The target is ribosomal RNA small subunit methyltransferase G from Alphaproteobacteria, in a sequence that may be one domain of the protein.

Target sequence: MTKNEIIKLYDIKKDKVILIDRYLKHLKKNNTQINLVGRSTLFNAWDRHVSDSLQLTQFIKNKKSKIIDLGTGAGIPGIIISIMGYNNIVMVDSKKKKIEFVKSCLSLLPIKPTLINSRIEDMKKITADFIVARALSPLFKLINYSLFFANNNTTMVFLKGRSVNIEINEAKKKFFFNYNLYKTKTSGDGFVVKIKNIKRK

Starting nanobody sequence: QVQLVESGGGLVQAGGSLRLSCAASGSISSDNIMGWYRQAPGKQRELVAAISSEGYTAYADSVKGRFTISRDNAKNTVYLQMNSLKPGDTAVYYCNLEDYGEDDSYDYWGQGTQVTVSS

Predicted starting complex, target first:
């Protein structure tokens, strides 16, 4: 999808388009020194990085919902969700350089998310309404991490690749959970996986 | 930057066997999924078999009992043992890697290797 198609699809206001463009410019500049994202993805960053994050917002209707972004990396999806007006985001990554990059983006944001430099397994227990992730781990590991932050009302919304059905089958050996699959609207073969009601087997 | 190199394709008579291999090189995380996809002329690319880094496997129904996927994690190499080959197995076979690396690139493909099954 082109930038203009994505803007129309999600009805993105001009002030938010400007903030997203500033974030992407900052990402491109820093990616030359820190490998934050794959270099080939920068030519089509709206399609590869922004569109998928915007699709996640379709599952999160209340902008005050508590959201945890696991393994935020370059701040995707967390920074895009924040720009779209979600004001209760916790962004977690174990890599100090990644968190420092995201910290350098905070002046671009209307509301500053909480940043945590920690391994997920070392965090104090906190409860979230939504848990989001992109490319952090296999699905069964993401589910395992999510149990630490989940209650009965928590929804997990993950960006996954073409092998998502294999990952679901693998995770079903270890956990009970409900799920729905949604194709991403990007040019890739990706999926959004919505998960609820996790229990260990 | 990840590169995938397939080998082991060729011409074989129906009922015969082939073993495909695919070696992945470059910066690869310890968590990944390797697999084989195939594409016959005029058809869509379809899954044949996949294997996670923890050894969990999946197969297309059309190949169950005939094909076996395995991997060597130390060499980042995936294998496909193809037995009882049928003319309908004729296709280009592509190696695939889905990697959970830090650079947000998930999906790598080999150049493909031709498998031709004659009667």
């Amino acid at each position: 999808m082109t930038k203009n198609e994505i803007i129309k699809l999600y009805d993105i206001k001009k002030d938010k388009v400007i903030l997203i463009d500033r974030y992407l410019k900052h990402l491109k500049k820093n990616n030359t020194q820190i490998n934050l994202v794959g270099r080939s993805t920068l030519f089509n960053a709206w399609d590869r990085h922004v569109s998928d994050s915007l699709q996640l917002t379709q599952f999160i209707k209340n902008k005050k919902s508590k959201i945890i972004d696991l393994g935020t990396g370059a701040g995707i999806p967390g920074i895009i969700i924040s720009i779209m007006g979600y004001n209760n985001i916790v962004m977690v990554d174990s890599k100090k350089k990644k968190i420092e990059f995201v910290k350098s983006c905070l002046s671009l944001l209307p509301i500053k998310p909480t940043l945590i430099n920690s391994r997920i397994e070392d965090m104090k227990k906190i409860t979230a309404d939504f848990i989001v992730a992109r490319a952090l781990s296999p699905l069964f590991k993401l589910i395992n991490y999510s149990l630490f932050f989940a209650n009965n009302n928590t929804t997990m919304v993950f960006l996954k690749g073409r092998s998502v059905n294999i990952e679901i089958n693998e995770a079903k050996k270890k956990f009970f959970f409900n799920y729905n699959l949604y194709k991403t609207k990007t040019s890739g073969d990706g999926f959004v996986v919505k998960i609820k009601n996790i229990k260990r087997k | 930057q990840v590169q995938l190199v397939e080998s082991g394709g060729g011409l074989v008579q129906a009922g015969g066997s082939l073993r495909l291999s695919c070696a992945a090189s470059g910066s690869i995380s310890s968590d990944n999924i390797m697999g084989w996809y195939r594409q016959a002329p005029g058809k869509q690319r379809e899954l044949v078999a996949a294997i996670s880094s923890e050894g969990y496997t999946a197969y297309a129904d059309s190949v169950k009992g005939r094909f076996t996927i395995s991997r060597d994690n130390a060499k980042n190499t995936v294998y496909l043992q193809m037995n009882s080959l049928k003319p309908g197995d004729t296709a280009v076979y592509y190696c695939n890697l889905e990697d959970y690396g830090e650079d947000d690139s998930y999906d790598y493909w080999g150049q493909g290797t031709q498998v031709t099954v004659s009667s």

Every structure and every binding effect described here was calculated; none was measured in an experiment.

The first step makes the edit E98L in CDR3 of the binder, with residues counted sequentially along each chain. Under E98L, binding to the target is predicted to be worse, and the starting design remains the template. In that design the side chain of Glu98 hydrogen-bonds to the backbone of the target's Arg162 and Ser163 and to Ser163 itself, against which it also rests. Leucine can make none of these hydrogen bonds, which probably accounts for the loss, although the model does not place the new side chain reliably.

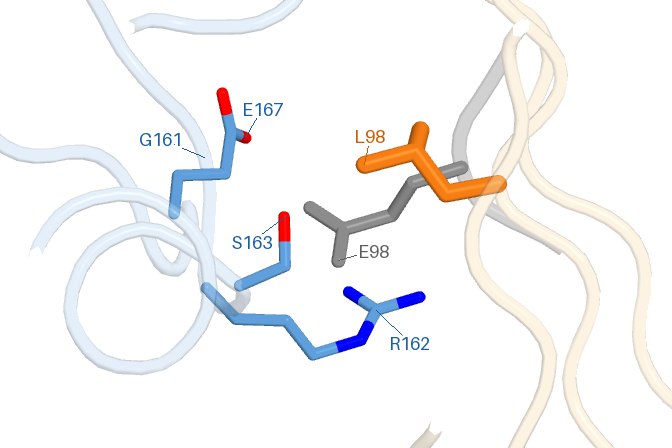
Close-up of E98L, with the old side chain in gray, the new one in orange and the target's Arg162, Ser163 and Glu167 among the residues in blue. Here and below, any dashes link polar atoms that lie close in one sampled model; the text goes by what most predictions agree on, which may be fewer bonds.

The next step turns to CDR2 with the edit Y56W. If Y56W is introduced into the binder, binding to the target is expected to weaken, so the template is unchanged. Tyr56 lies against the target's Glu170 and Lys173, a pair in which the lysine's long chain can accept an aromatic neighbor. Tryptophan is also aromatic but considerably larger, and no dependable position is found for it. A plausible inference is that the extra bulk is poorly accommodated here.

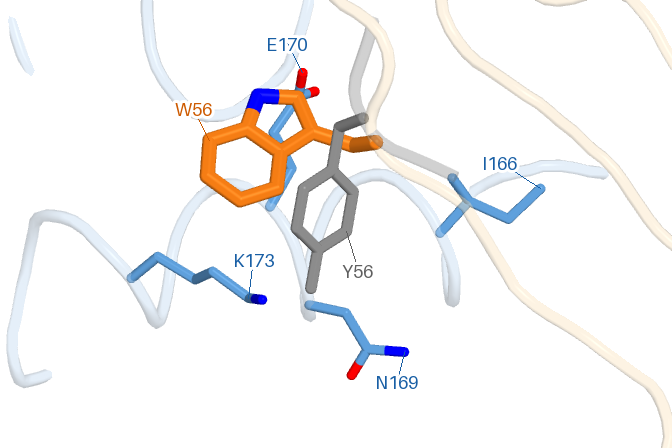
Close-up of Y56W beside the target's Ile166, Asn169, Glu170 and Lys173.

Two CDR3 edits, E98S and D104E, are then made together. Against the target, the pair is predicted to be unfavorable, and the starting design is kept. Glu98 holds the hydrogen bonds to Arg162 and Ser163 already described. Asp104 touches the target's Val37 and Arg134, hydrogen-bonds to His49 and forms a salt bridge with Arg134. Serine is shorter and uncharged, whereas glutamate keeps the charge of aspartate on a longer chain. Neither replacement is placed with confidence, and the step cannot show which of them is responsible.

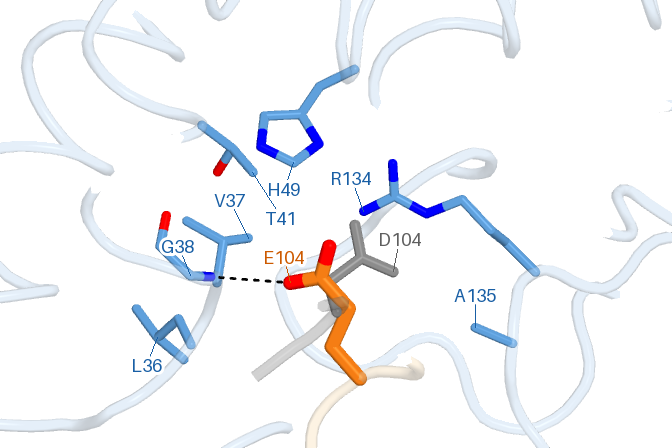
Close-up of D104E near the target's Val37, His49 and Arg134.

The following step combines D31S in CDR1 with E98Y in CDR3. Scored by computation, D31S with E98Y gives a predicted loss, and the template stays as it was. Asp31 contacts the target's Pro138 and Lys141 and pairs its negative charge with the lysine; serine has no charge to offer in return. Tyrosine at 98 likewise gives up the acid that bonds to Arg162 and Ser163. Loss of charge is a reasonable explanation for the pair, but the two contributions remain unseparated and both new side chains are uncertainly placed.

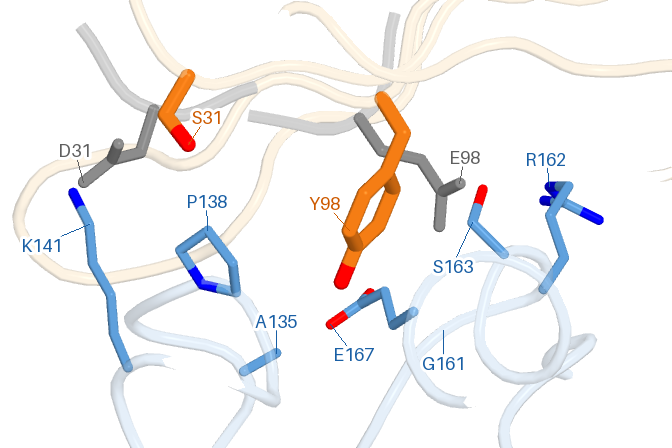
Close-up of E98Y and D31S, with the target's Pro138, Lys141, Arg162 and Ser163 among the residues drawn.

Position 56 is revisited with Y56F, this time alongside Y106R in CDR3. Under Y56F and Y106R, binding to the target is predicted to be better, and the doubly edited design becomes the template. Phe56 keeps the contacts of Tyr56 with Glu170 and Lys173, which suggests that the ring matters more than the hydroxyl. Tyr106 had rested on the target's Ala135 and bonded through its side chain to that residue's backbone; Arg106 merely grazes Gly38. Ile33 of the binder also loses its contact with Glu167. The contacts therefore do not explain the gain, which belongs to the pair.

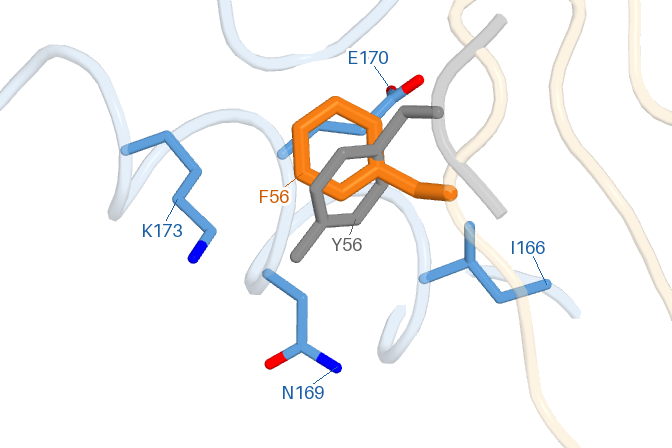
Close-up of Y56F beside the target's Ile166, Asn169, Glu170 and Lys173.

On this new template the next edit is E98I. If E98I is introduced into the binder, binding to the target is expected to improve, and the edit is carried forward. Glu98 now has only a hydrogen bond to Ser163, and Ile98 replaces it with slight contact with Arg162 and Ser163. Elsewhere, Asp31 touches Lys141, Phe56 reaches Ile166 and Tyr100 gains a hydrogen bond to Ser163, while Ile33 loses contact with Ser163. Greasiness alone is not a sufficient reason, since E98L was predicted to be worse on the starting design; the gain may lie in these neighboring contacts.

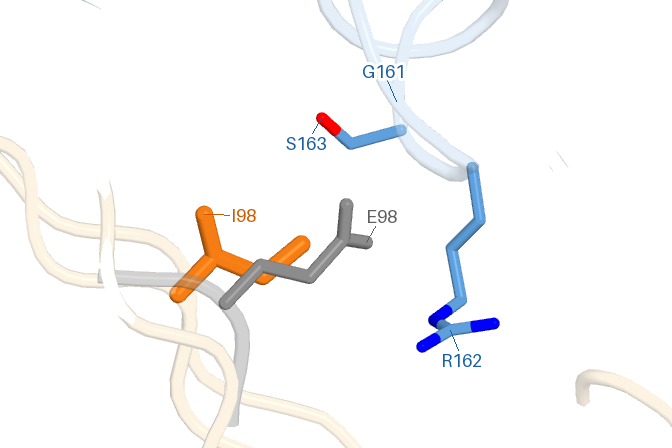
Close-up of E98I at the target's Gly161, Arg162 and Ser163.

The next step pairs D31F in CDR1 with A58I in CDR2. Against the target, the combination is predicted to be strongly unfavorable, and the template is retained. Asp31 supplies the salt bridge to Lys141 and also lies against Pro138, while Ala58 makes a small contact with Ile166. Phenylalanine can touch a proline but cannot answer the lysine's charge, a likely part of the problem. Isoleucine at 58 adds bulk where alanine had fitted. Neither new side chain has a reliable position, so the blame cannot be divided.

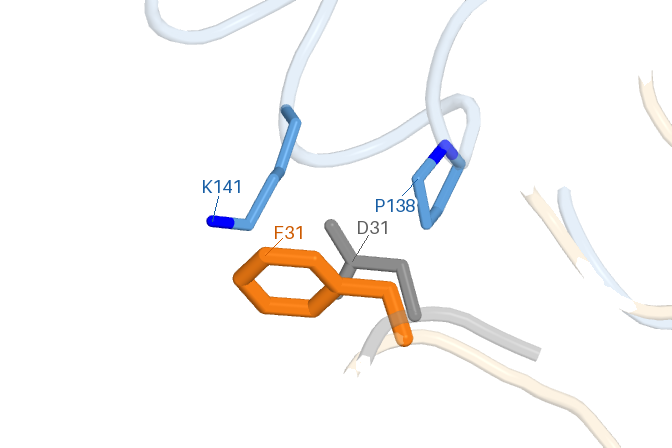
Close-up of D31F beside the target's Pro138 and Lys141.

A single edit, D31Q, then tests the same CDR1 position. Scored by computation, D31Q gives a large predicted loss, and the template does not change. Glutamine is polar and can form hydrogen bonds, but it is neutral, so the salt bridge between Asp31 and the target's Lys141 cannot survive. Because nothing else is altered, this step isolates the position: polarity without charge appears to be a poor substitute for aspartate. The model leaves the placement of Gln31 unsettled, so its remaining contacts cannot be described.

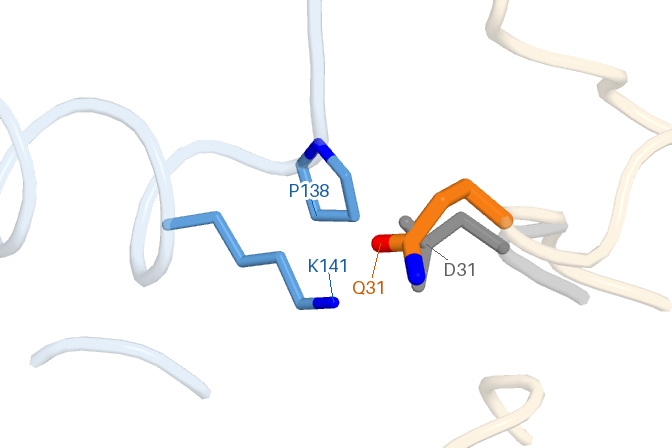
Close-up of D31Q beside the target's Pro138 and Lys141.

At position 98 the isoleucine is now exchanged for a small polar residue, in the edit I98S. Under I98S, binding to the target is predicted to be worse, and Ile98 is kept. Ser98 does form a hydrogen bond with the target's Ser163, and Asp107 of the binder gains contact with Arg162. Against this, Tyr100 loses its hydrogen bond to Ser163 and Glu102 loses its contact with Lys95. One new polar contact evidently does not compensate in the prediction, perhaps because serine fills less space than isoleucine.

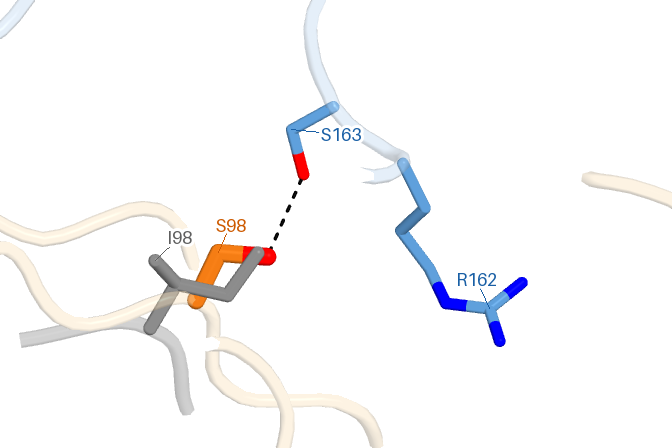
Close-up of I98S at the target's Arg162 and Ser163.

The next step makes two CDR3 edits, I98L and Y100V. If I98L and Y100V are introduced together, binding to the target is expected to weaken greatly, and the template stands. Tyr100 touches the target's Ser137, Pro138 and Glu167 and hydrogen-bonds to Ser163 and Glu167. Valine is much smaller, has no ring and can make no side-chain hydrogen bond, so a loss of contact there is a reasonable inference. Leucine at 98 changes the shape of the side chain but hardly its polarity. Neither residue is placed securely, and the step does not separate them.

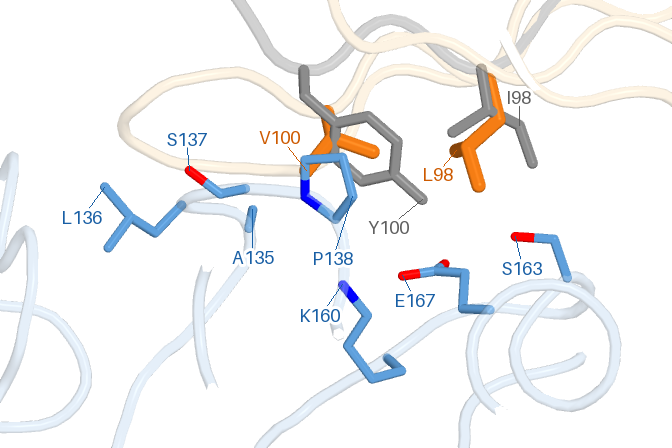
Close-up of Y100V and I98L, with the target's Ser137, Pro138, Ser163 and Glu167 among the residues drawn.

I98L is then tried by itself. Against the target, I98L is predicted to be strongly unfavorable even alone, and isoleucine remains in the template. Leu98 keeps a marginal contact with the target's Ser163 but not with Arg162, while Ile33 of the binder gains contact with Glu167. These small shifts do not account for so large an effect. Leucine and isoleucine are nearly equal in size and greasiness but branch at different points, so the shape of the side chain may be what counts. The preceding step thus leaves the effect of Y100V unresolved.

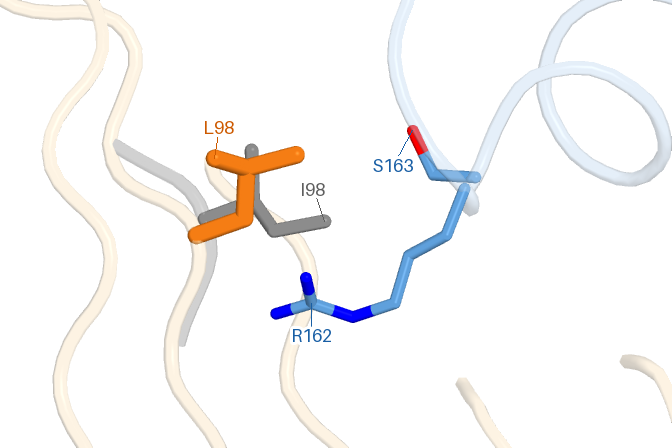
Close-up of I98L at the target's Arg162 and Ser163.

Attention returns to CDR2 with the edits A50K and F56L. Scored by computation, A50K with F56L gives a large predicted loss, and the template is unchanged. Ala50 makes only light contact with the target's Ile166, whereas Phe56 lies across Ile166, Asn169, Glu170 and Lys173. Lysine brings a long, charged chain towards a greasy residue, and leucine removes the aromatic ring; either change could plausibly do harm. With both new side chains poorly defined, the cause cannot be assigned to one of them.

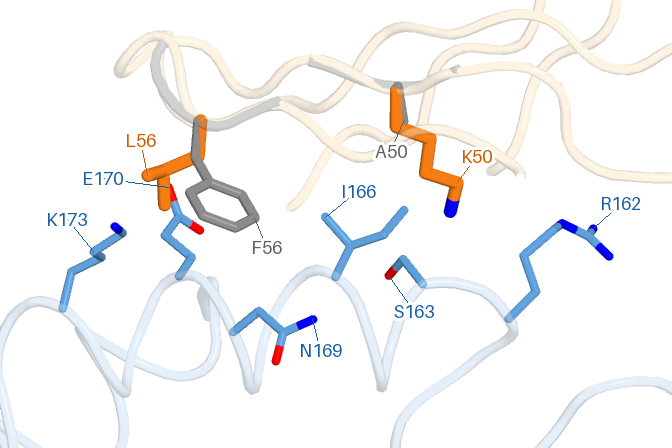
Close-up of F56L and A50K, the variant laid onto the earlier design's pose, with the target's Ile166, Asn169, Glu170 and Lys173 among the residues drawn.

The next step joins S53T in CDR2 to I98T in CDR3. Under S53T and I98T, binding to the target is predicted to be about unaffected, and the template is not replaced. Residue 53 has no steady contact with the target before or after the edit. Thr98 rests on Ser163, and Asp107 gains contact with Arg162, but Tyr100 loses its hydrogen bond to Ser163 and Glu102 loses both its contact and its salt bridge with Lys95. Gains and losses may roughly cancel. Threonine also shares isoleucine's branching close to the backbone, which leucine and serine lack.

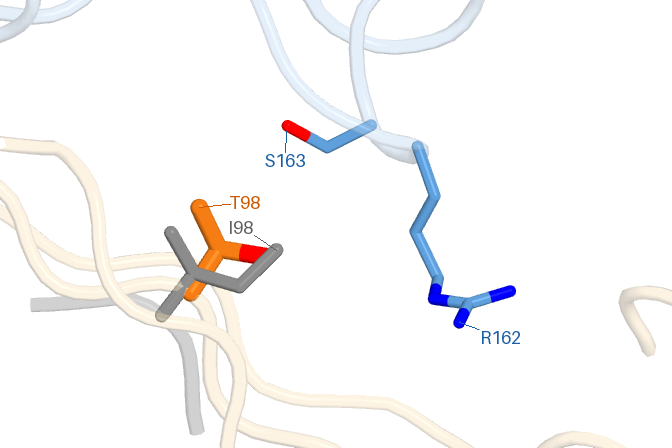
Close-up of I98T at the target's Arg162 and Ser163.

F56L returns in a different pairing, with S52G, also in CDR2. If S52G and F56L are introduced into the binder, binding to the target is expected to weaken greatly, so the template remains in place. Ser52 hydrogen-bonds to the target's Glu170, and glycine has no side chain with which to do so. Leucine at 56 again gives up the ring that covers Ile166, Asn169, Glu170 and Lys173. Both losses are plausible causes, but the new residues are not confidently positioned and neither edit is tested alone.

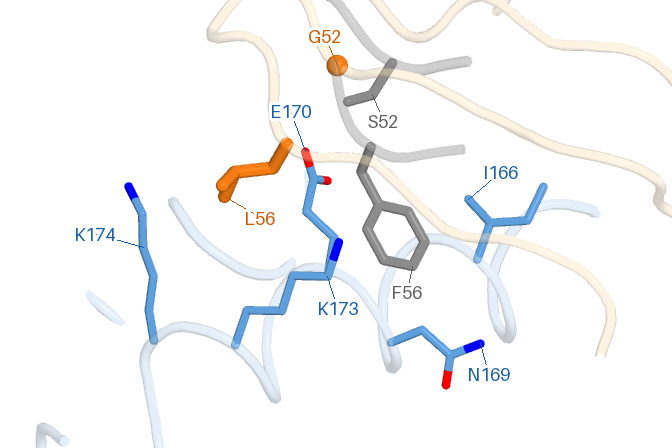
Close-up of F56L and S52G, with the target's Asn169, Glu170 and Lys173 among the residues drawn.

The next step combines D31I in CDR1 with Y100F in CDR3. Against the target, the pair is predicted to be strongly unfavorable, and neither edit is kept. Isoleucine at 31 abolishes the charge that pairs with Lys141, in line with the large predicted loss from D31Q alone. Phenylalanine at 100 preserves the ring but lacks the hydroxyl of Tyr100, which hydrogen-bonds to Ser163 and Glu167. The missing salt bridge is the better supported reason; how much Y100F adds is unknown, and neither side chain has a firm position.

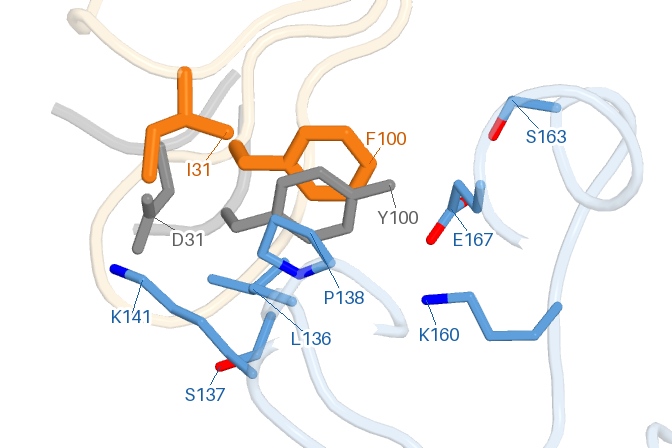
Close-up of Y100F and D31I, with the target's Ser137, Pro138, Lys141 and Glu167 among the residues drawn.

Position 100 is next edited alone, as Y100W. Scored by computation, Y100W gives a predicted gain, and the tryptophan enters the template. Trp100 gives up the hydrogen bonds of Tyr100 to Ser163 and Glu167 but keeps contact with Ser137, Pro138 and Glu167, and its side chain forms a new hydrogen bond to the backbone of Ser137. Ile98 also settles against Ser163. The larger aromatic surface, still able to hydrogen-bond, is a likely reason for the improvement.

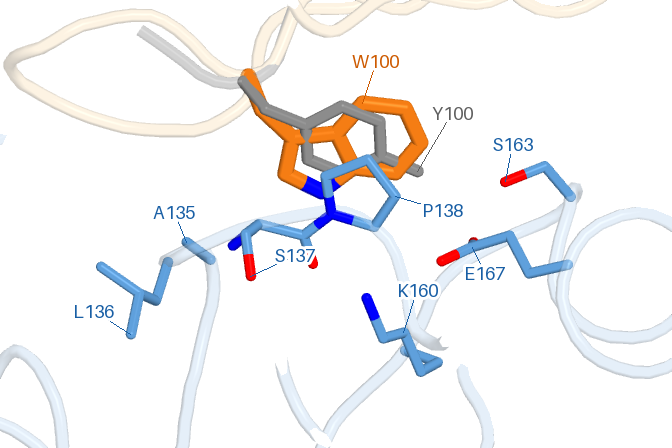
Close-up of Y100W, with the target's Ser137, Pro138, Ser163 and Glu167 among the residues drawn.

The following step makes E54Y in CDR2 and D107E in CDR3. Under E54Y and D107E, binding to the target is predicted to be better, and both edits are carried forward. Glu54 rests on the target's Phe140; Tyr54 keeps that contact, now as one aromatic residue against another, and adds a hydrogen bond to Lys141. Glu107 retains the salt bridge that Asp107 makes with Arg162 and also lies against that arginine, perhaps helped by its longer chain. Both changes look favorable in the contacts, but the gain is shared.

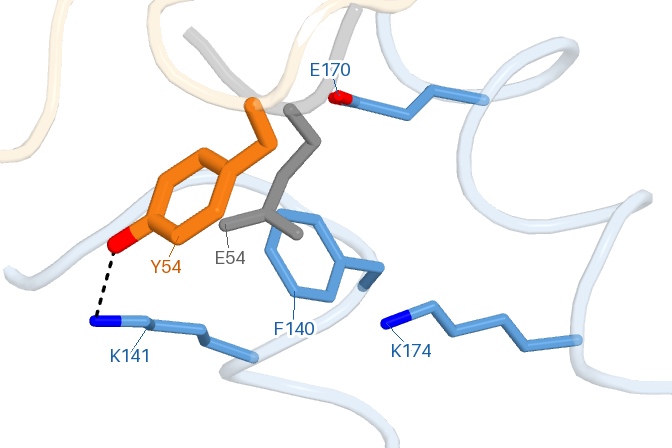
Close-up of E54Y beside the target's Phe140, Lys141, Glu170 and Lys174.

Position 50 is then edited on its own, as A50G. If A50G is introduced into the binder, binding to the target is expected to weaken, and the alanine is kept. Gly50 still only brushes Ile166, but its neighbors shift: Leu47 and Phe56 lose contact with Ile166, and Tyr54 loses its hydrogen bond to Lys141. New contacts from Ile33 to Ser163 and Ile166, and from Tyr54 to Glu170, do not make up for this in the prediction. Glycine's greater flexibility may contribute.

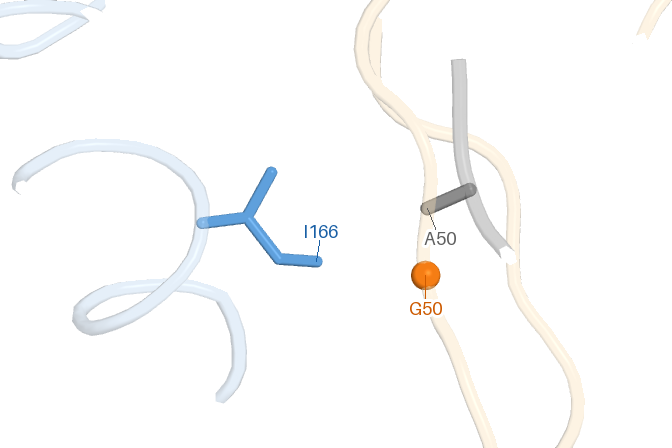
Close-up of A50G at the target's Ile166.

The overall best design is therefore the template formed by E54Y and D107E, which also carries Y56F, Y106R, E98I and Y100W. It is predicted to bind far better than the starting nanobody.

Final nanobody sequence: QVQLVESGGGLVQAGGSLRLSCAASGSISSDNIMGWYRQAPGKQRELVAAISSYGFTAYADSVKGRFTISRDNAKNTVYLQMNSLKPGDTAVYYCNLIDWGEDDSREYWGQGTQVTVSS

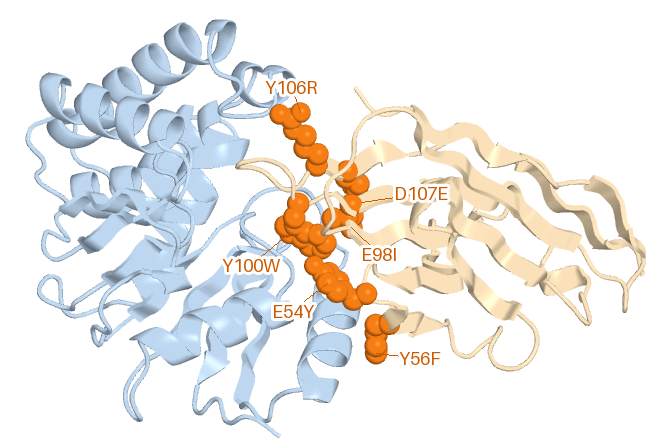
The whole final complex, with the target in pale blue, the binder in pale orange and the side chains that differ from the start as orange spheres.

Taken together, the predictions favor a binder that meets this target with a few well-matched side chains. At position 31 they favor aspartate, facing Lys141: every replacement tried is predicted to be worse, and D31Q shows this without a companion edit. At position 100 they favor a large aromatic residue against Ser137, Pro138 and Glu167, with tryptophan ahead of tyrosine; valine and phenylalanine were tried only in company.

Position 98, beside Arg162 and Ser163, is sensitive to shape. Isoleucine is preferred, threonine appears tolerable alongside S53T, and leucine and serine are best avoided. At position 56 an aromatic ring of moderate size suits Ile166, Asn169, Glu170 and Lys173. Tryptophan is predicted to be worse there, and leucine appears only in pairs that lose heavily. Alanine is favored over glycine at position 50, while lysine there remains unproven because it was paired with F56L.

Tyrosine at 54, near Phe140 and Lys141, and glutamate at 107, facing Arg162, are promising but were only tested together. Arginine at 106 likewise rests on a shared gain and has little contact to explain it. The broad advice is to keep acids opposite Lys141 and Arg162, to place aromatic residues where they can cover the surface, and to avoid exchanging a charged or closely fitted side chain for one that is merely similar in polarity or size.